Residue replacements in a minibinder against a Sphingomonas DUF2251 domain-containing protein

The target was a DUF2251 domain-containing protein from Sphingomonas.

Target sequence: MPHHFAVIDIYESAIQSKGQFGVVFKRDDESAYFYLLDMHKPAGNAIIAALDVGPAISVRSDAPVRVRWSEVSSVAGLFVGDVLTAIFETHSDEPKGRFVMHEDFRLF

Starting binder, 81 residues: MLSERSREAARRFLELRAELLREVYNRLLALPDPDDEEAIERVAREAEEEIDRRMRAAGFRVRVSRLTIARGNLPYPLRRR

All structures and effects on binding were computed rather than measured, and may be mistaken.

Following A10Q, the binder was predicted to bind about as tightly as the baseline, the best design so far, which here was the starting sequence. A10, in the first helix, had no steady contact with the target, whereas the longer glutamine formed a hydrogen bond to target Y35. An exposed hydrogen bond competes with water, which may explain the lack of benefit. The replacement was not kept.

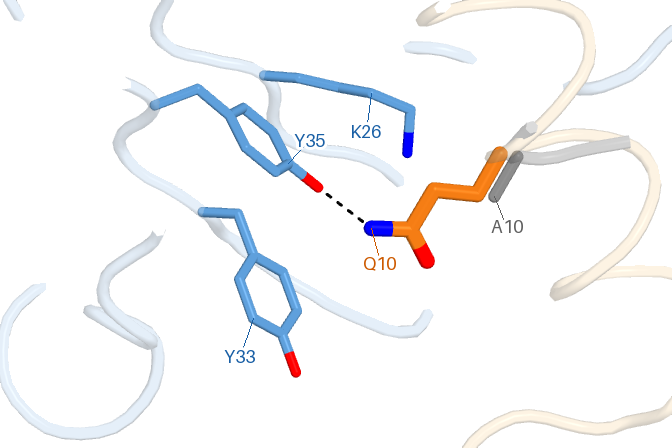
A10Q near target K26, Y33 and Y35, with the old side chain in gray, the new one in orange and target residues in blue. In every panel, a dashed line is a polar contact in that particular model; the discussion ignores those that don't recur across predictions.

With Y25K, modelled binding was essentially unaffected. The tyrosine, in the first helix, had packed against target M39 and H40 and formed hydrogen bonds to H40 and the G19 backbone. Lysine preserved only the bond to G19. Binder L14 and L21 gained packing on target V24 and M39, respectively, perhaps making up for the ring, while binder L28 left target I15. The baseline was unchanged.

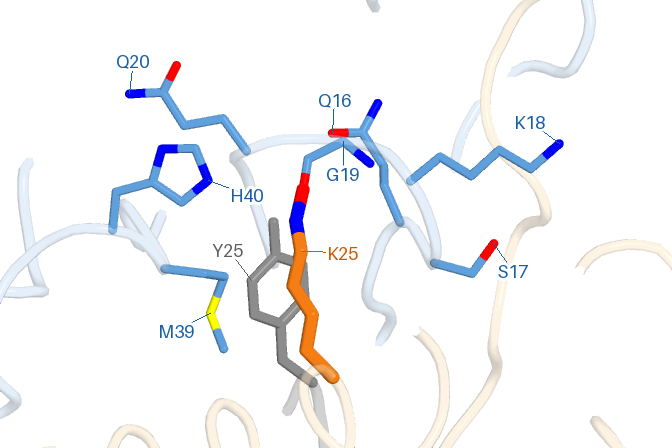
Y25K with target S17, G19, M39 and H40.

T68V came out level with the baseline in the prediction. Both residues, in the binder's second strand, made backbone hydrogen bonds to target S13 and I15 and packed against A14. Valine shares the branched shape of threonine and suits a strand, so the hydroxyl appeared dispensable. Threonine was retained.

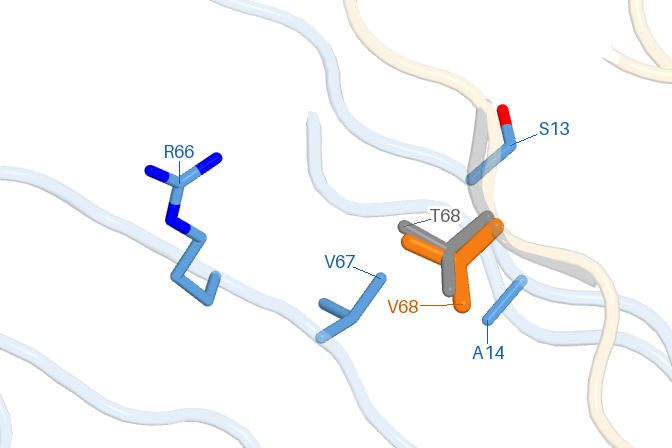
T68V with target S13, A14, R66 and V67.

R63A yielded a binder expected to grip the target about as firmly as the baseline did. In the first strand, R63 had formed a salt bridge with target D9 but also lay near the like charge of target R27. Alanine removed both interactions, kept the backbone bond to target I8 and added one to D9. The attraction and repulsion may have roughly cancelled. The variant was not adopted.

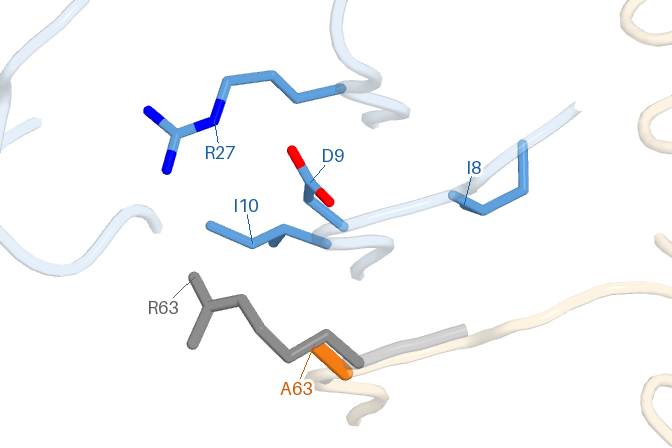
R63A with target I8, D9 and R27.

After V64S+R79F, the predicted affinity was on a par with the baseline. Serine kept the first strand's backbone bonds to target D9 and Y11 but lost the valine's packing on I10. In the binder's tail, R79 had rested on target V72, and phenylalanine found no steady partner. Neither side-chain contact appeared essential, and neither replacement was kept.

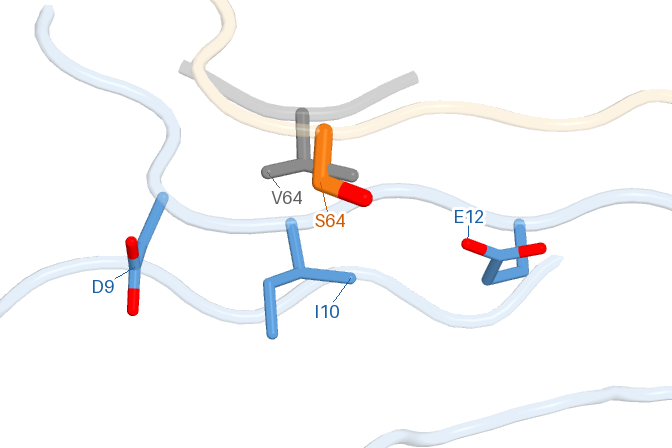
V64S with target D9, I10 and E12.

Following F13Y+L14Y, the binder was predicted to bind less tightly. In the first helix, F13 had lain against target I8, Y11 and K26, and L14 against target Y35. The variant could not be placed reliably on the target, so its contacts were unknown. A buried hydroxyl at position 13 or excess bulk at 14 could have disturbed this nonpolar packing, but the effects were not separated. Both replacements were rejected.

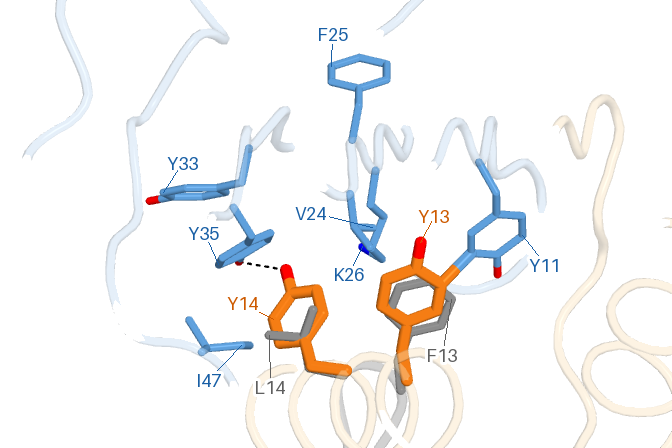
F13Y+L14Y with target Y11, K26, Y35 and I47.

For E15L+P77N, computed binding was little changed. E15, in the first helix, had touched target G44, and leucine instead packed on A43, as did binder E19. Position 77, in the tail, had no steady contact in either form. Binder F13, R61 and R63 lost contacts with target I8, which may have offset the new packing. The baseline stood.

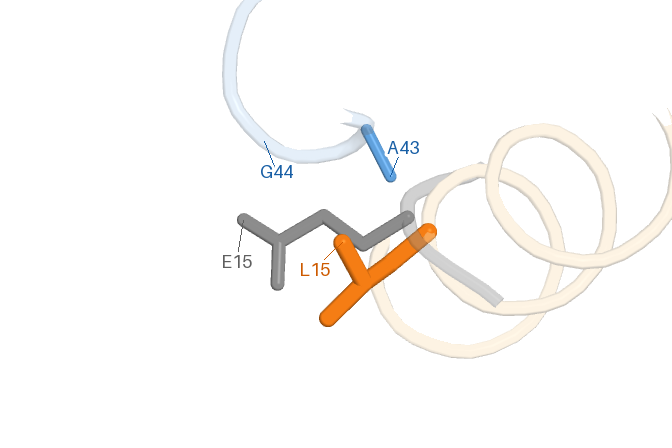
E15L with target A43 and G44.

Y25P fell behind the baseline in the prediction and was discarded. The tyrosine had contacted target G19, M39 and H40, whereas the proline variant had no dependable bound arrangement. Because lysine had been tolerated here, loss of the ring was an unlikely sole cause. Proline lacks a backbone amide hydrogen and may have distorted the helix, and it could not reach toward G19 as the longer residues did.

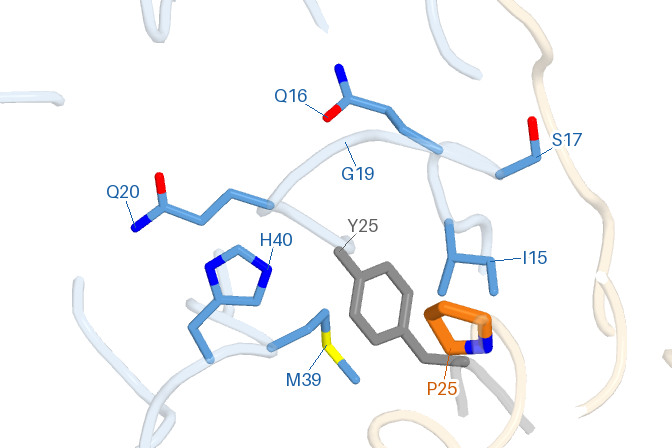
Y25P with target S17, G19, M39 and H40.

R17N+F60Y yielded a binder expected to grip the target far less firmly. From the first helix, R17 had formed hydrogen bonds to target Y11 and S13 and packed on Y11 and V24. F60, in the loop before the first strand, had packed on target A6. No trustworthy complex emerged for the variant. Asparagine and tyrosine may have placed polar groups where they lacked partners, but the loss could not be assigned to either. Neither was carried forward.

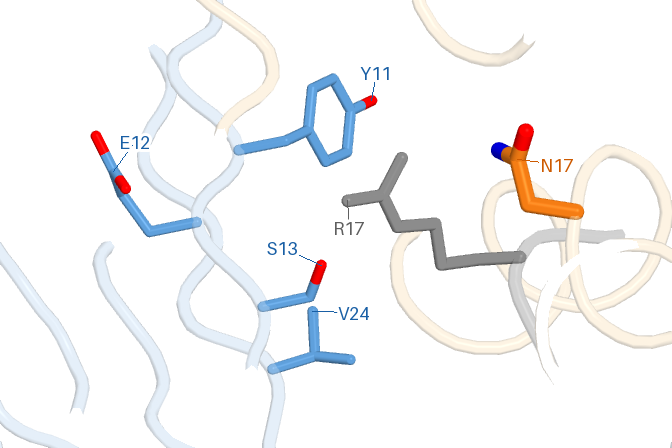
R17N with target Y11, S13 and V24.

After V62T+R66I, the binder showed a large loss in predicted affinity. V62, in the first strand, had packed on target Y11. Binder R66, between the strands, had made backbone bonds to target Y11 and S13 and lain against E12 and the target's own R66. The variant's position was uncertain, so any benefit from removing that like-charge pairing could not be seen. A hydroxyl at 62 or a branched side chain at 66 may have upset the strand pairing. The pair was rejected.

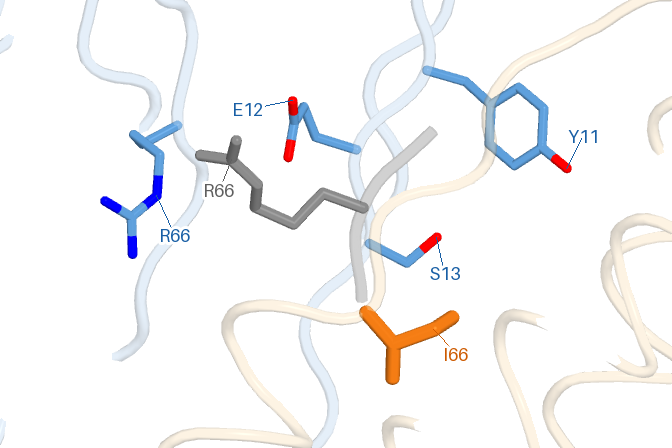
R66I with target Y11, E12, S13 and R66, the variant being laid onto the earlier design's pose.

Following S6K+A10Q, the binder was predicted to bind more tightly. Early in the first helix, S6 had only grazed target E30. Lysine packed against that residue and formed salt bridges with target D28 and D29, while Q10 again bonded to target Y35. Binder R63 lost its salt bridge to target D9, and binder R61 its backbone bond to target I8. Since A10Q alone had been neutral, the gain probably came from a positive charge reaching this acidic patch, although the glutamine may have cooperated. This variant became the baseline.

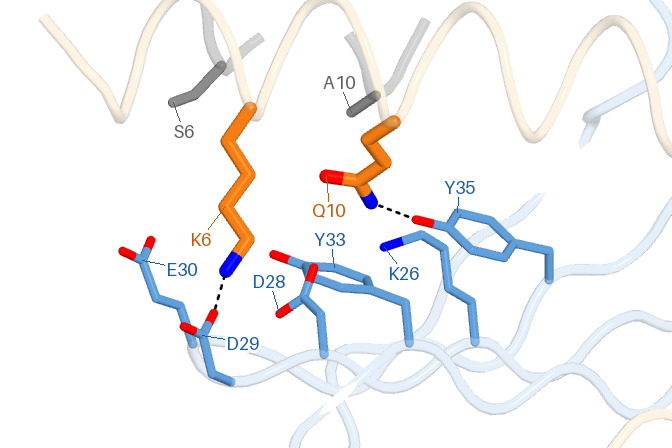
S6K+A10Q with target D28, D29, E30 and Y35.

With R17A, modelled binding improved. The arginine had packed on target Y11 and bonded to S13, whereas alanine only brushed V24. Binder L21 now packed on target M39, and binder I51 on target Y11. Removing a large, charged side chain may have let the helices settle against the target without the cost of stripping water from that charge. The result also suggested that the loss with R17N+F60Y arose from the residues introduced rather than from the missing arginine. R17A was carried forward.

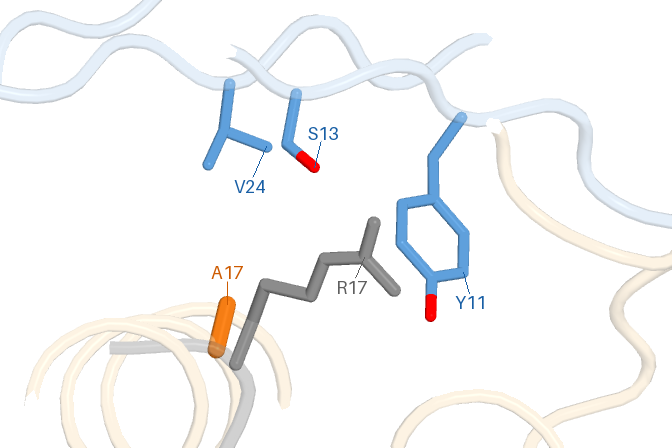
R17A with target Y11, S13 and V24.

G72L+P75L was computed to be level with the baseline. In the binder's tail, G72 had made a backbone hydrogen bond to target E71, which leucine exchanged for packing on the same residue. P75 had touched target G19, but leucine there had no steady contact. Contacts around target Y11 were also redistributed. The added nonpolar bulk brought no evident advantage and was not kept.

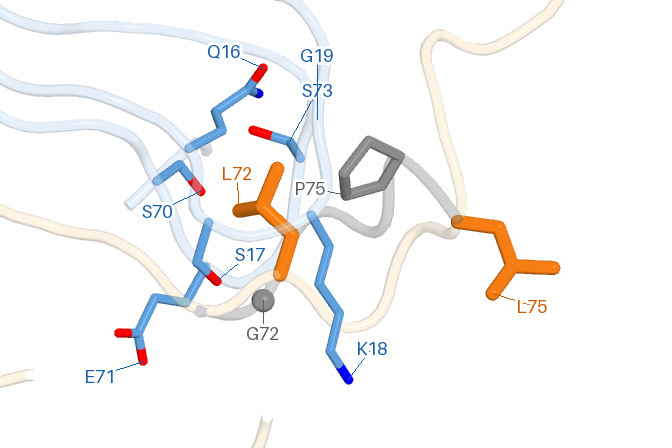
G72L+P75L with target G19, S70 and E71.

D52E+S65A yielded a binder expected to hold the target about as firmly as the baseline did. Position 52, in the second helix, made no steady contact with either acidic residue. S65, just after the first strand, had packed on target Y11, which alanine scarcely reached. A new salt bridge between binder R66 and target E12 may have compensated. The baseline was retained.

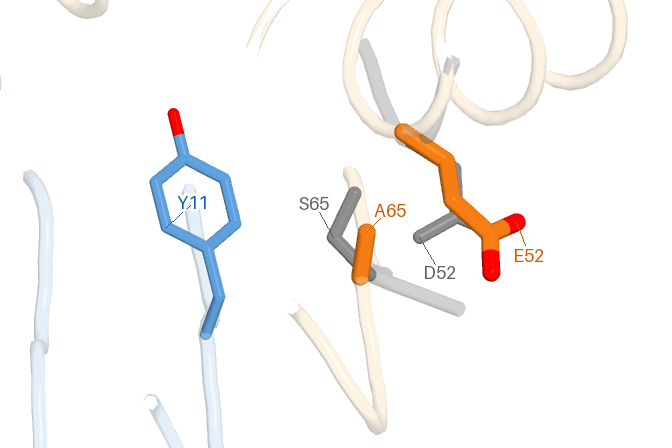
D52E+S65A with target Y11.

After Y25K+L74V, the binder showed a gain in predicted affinity. Lysine again gave up the tyrosine's contacts with target M39 and H40 and kept the bond to the G19 backbone, but this time it also packed along target S17 and K18. In the tail, L74 had lain on target K18, whereas valine lay on target V72, a nonpolar partner. That move may have made room for the lysine. Y25K had been neutral on the starting design and L74V was not tested alone, so neither could be credited separately. Both entered the baseline.

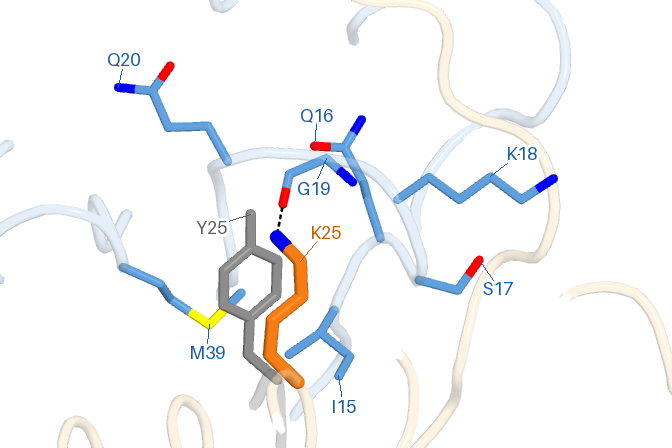
Y25K with target S17, K18, G19 and M39.

Following E19I, the binder was predicted to bind about as tightly as before. The glutamate, in the first helix, had made only marginal contact with target A43, and isoleucine packed against it. Meanwhile binder K25 lost its packing on target S17, and binder F60 and V62 theirs on target I8. As with E15L, nonpolar contact at A43 came without a net benefit. The replacement was not adopted.

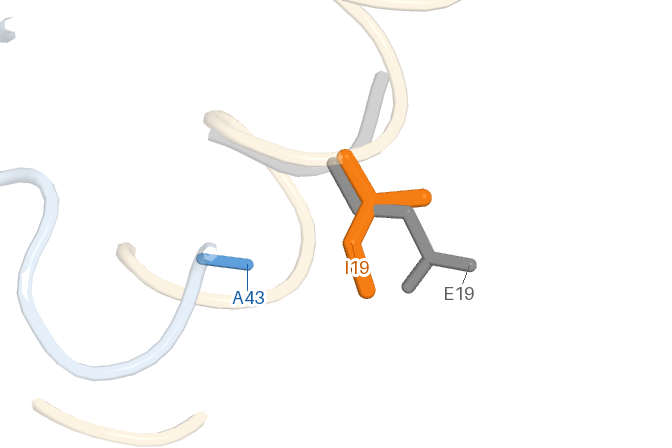
E19I beside target A43.

For Y76F, computed binding was largely unaffected. The tyrosine, in the tail, had made a backbone hydrogen bond to target S74. Phenylalanine instead packed into a patch that included target R68, W69, V75 and F79, and binder L78 reached target L84, while binder K25 left target S17. The contacts did not explain why such extensive packing brought no gain, though ordering a flexible tail can be costly. Tyrosine was retained.

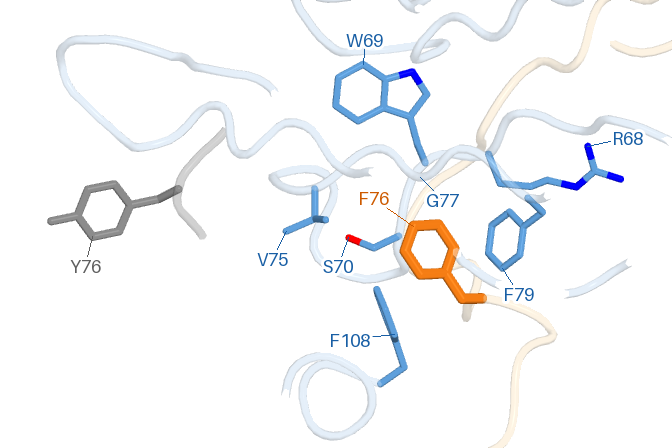
Y76F with target R68, W69, V75 and F79, the old binder being laid onto the new pose.

R61N+L67Y came out far behind the baseline in the prediction. In the first strand, R61 had made backbone bonds to target A6 and I8. Asparagine instead paired with D9, packed on I8 and bonded to the V7 backbone. In the second strand, tyrosine packed on target S13, as leucine had. The binder shifted on the target, and its F13 and F60 lost contact with target I8. Asparagine's weak preference for strands or the bulk of tyrosine may have caused the shift. Both replacements were discarded.

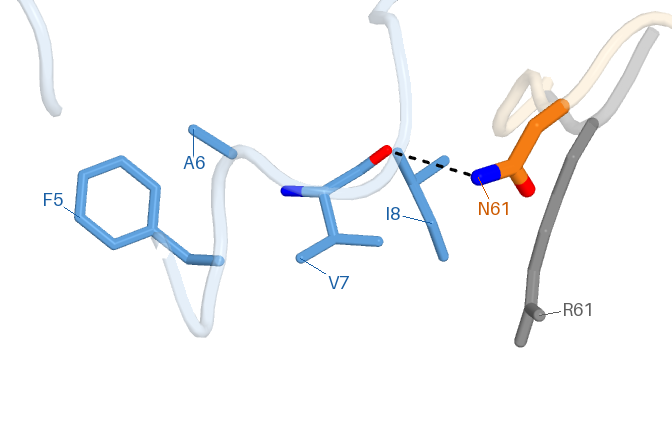
R61N with target A6, V7 and I8.

S65G yielded a binder expected to grip the target more firmly. Serine had made only slight contact with target Y11, whereas glycine formed a backbone hydrogen bond with it. Binder R61 gained a backbone bond to target D9, and binder V62 packed on target D9 and I10, although some packing on target I8 and Y11 was lost. Glycine can adopt backbone angles unfavorable to serine and alanine, which may have allowed closer strand pairing. The replacement was kept.

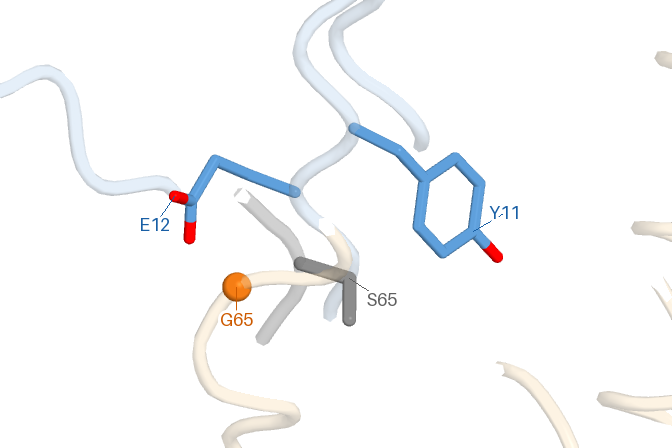
S65G with target Y11 and E12.

The best design overall carried S6K+A10Q+R17A+Y25K+S65G+L74V. It was predicted to bind far better than the starting design, and its interface was modelled with confidence.

Final binder: MLSERKREAQRRFLELAAELLREVKNRLLALPDPDDEEAIERVAREAEEEIDRRMRAAGFRVRVGRLTIARGNVPYPLRRR

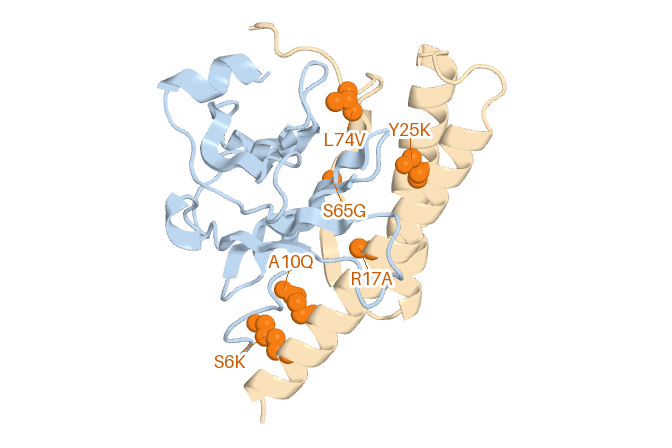
The whole final complex, with the target in pale blue, the binder in pale orange and side chains that differ from the start as orange spheres.

Taken together, the predictions favored a binder that paired its backbone with the target segment from D9 to S17. Binder R61, R63, G65, T68 and A70 carried this pairing, with glycine preferred at 65 and some freedom of side chain at 63, 64 and 68. Above the strands, the first helix supplied nonpolar packing: F13 on target Y11 and K26, L14 on Y35 and I47, and L21 on I15 and M39, with a small alanine favored over arginine at 17. At the edges, the models favored lysine at 6 facing target D28, D29 and E30, accompanied by glutamine at 10. They also favored lysine at 25 reaching the target G19 backbone, in combination with valine at 74.

The predictions argued against proline at binder position 25 and against the pairs F13Y+L14Y, R17N+F60Y, V62T+R66I and R61N+L67Y, each of which brought a polar group or extra bulk into the helix face or the strand region. Added nonpolar contact at target A43, or from binder positions 72 and 76, gave no expected advantage.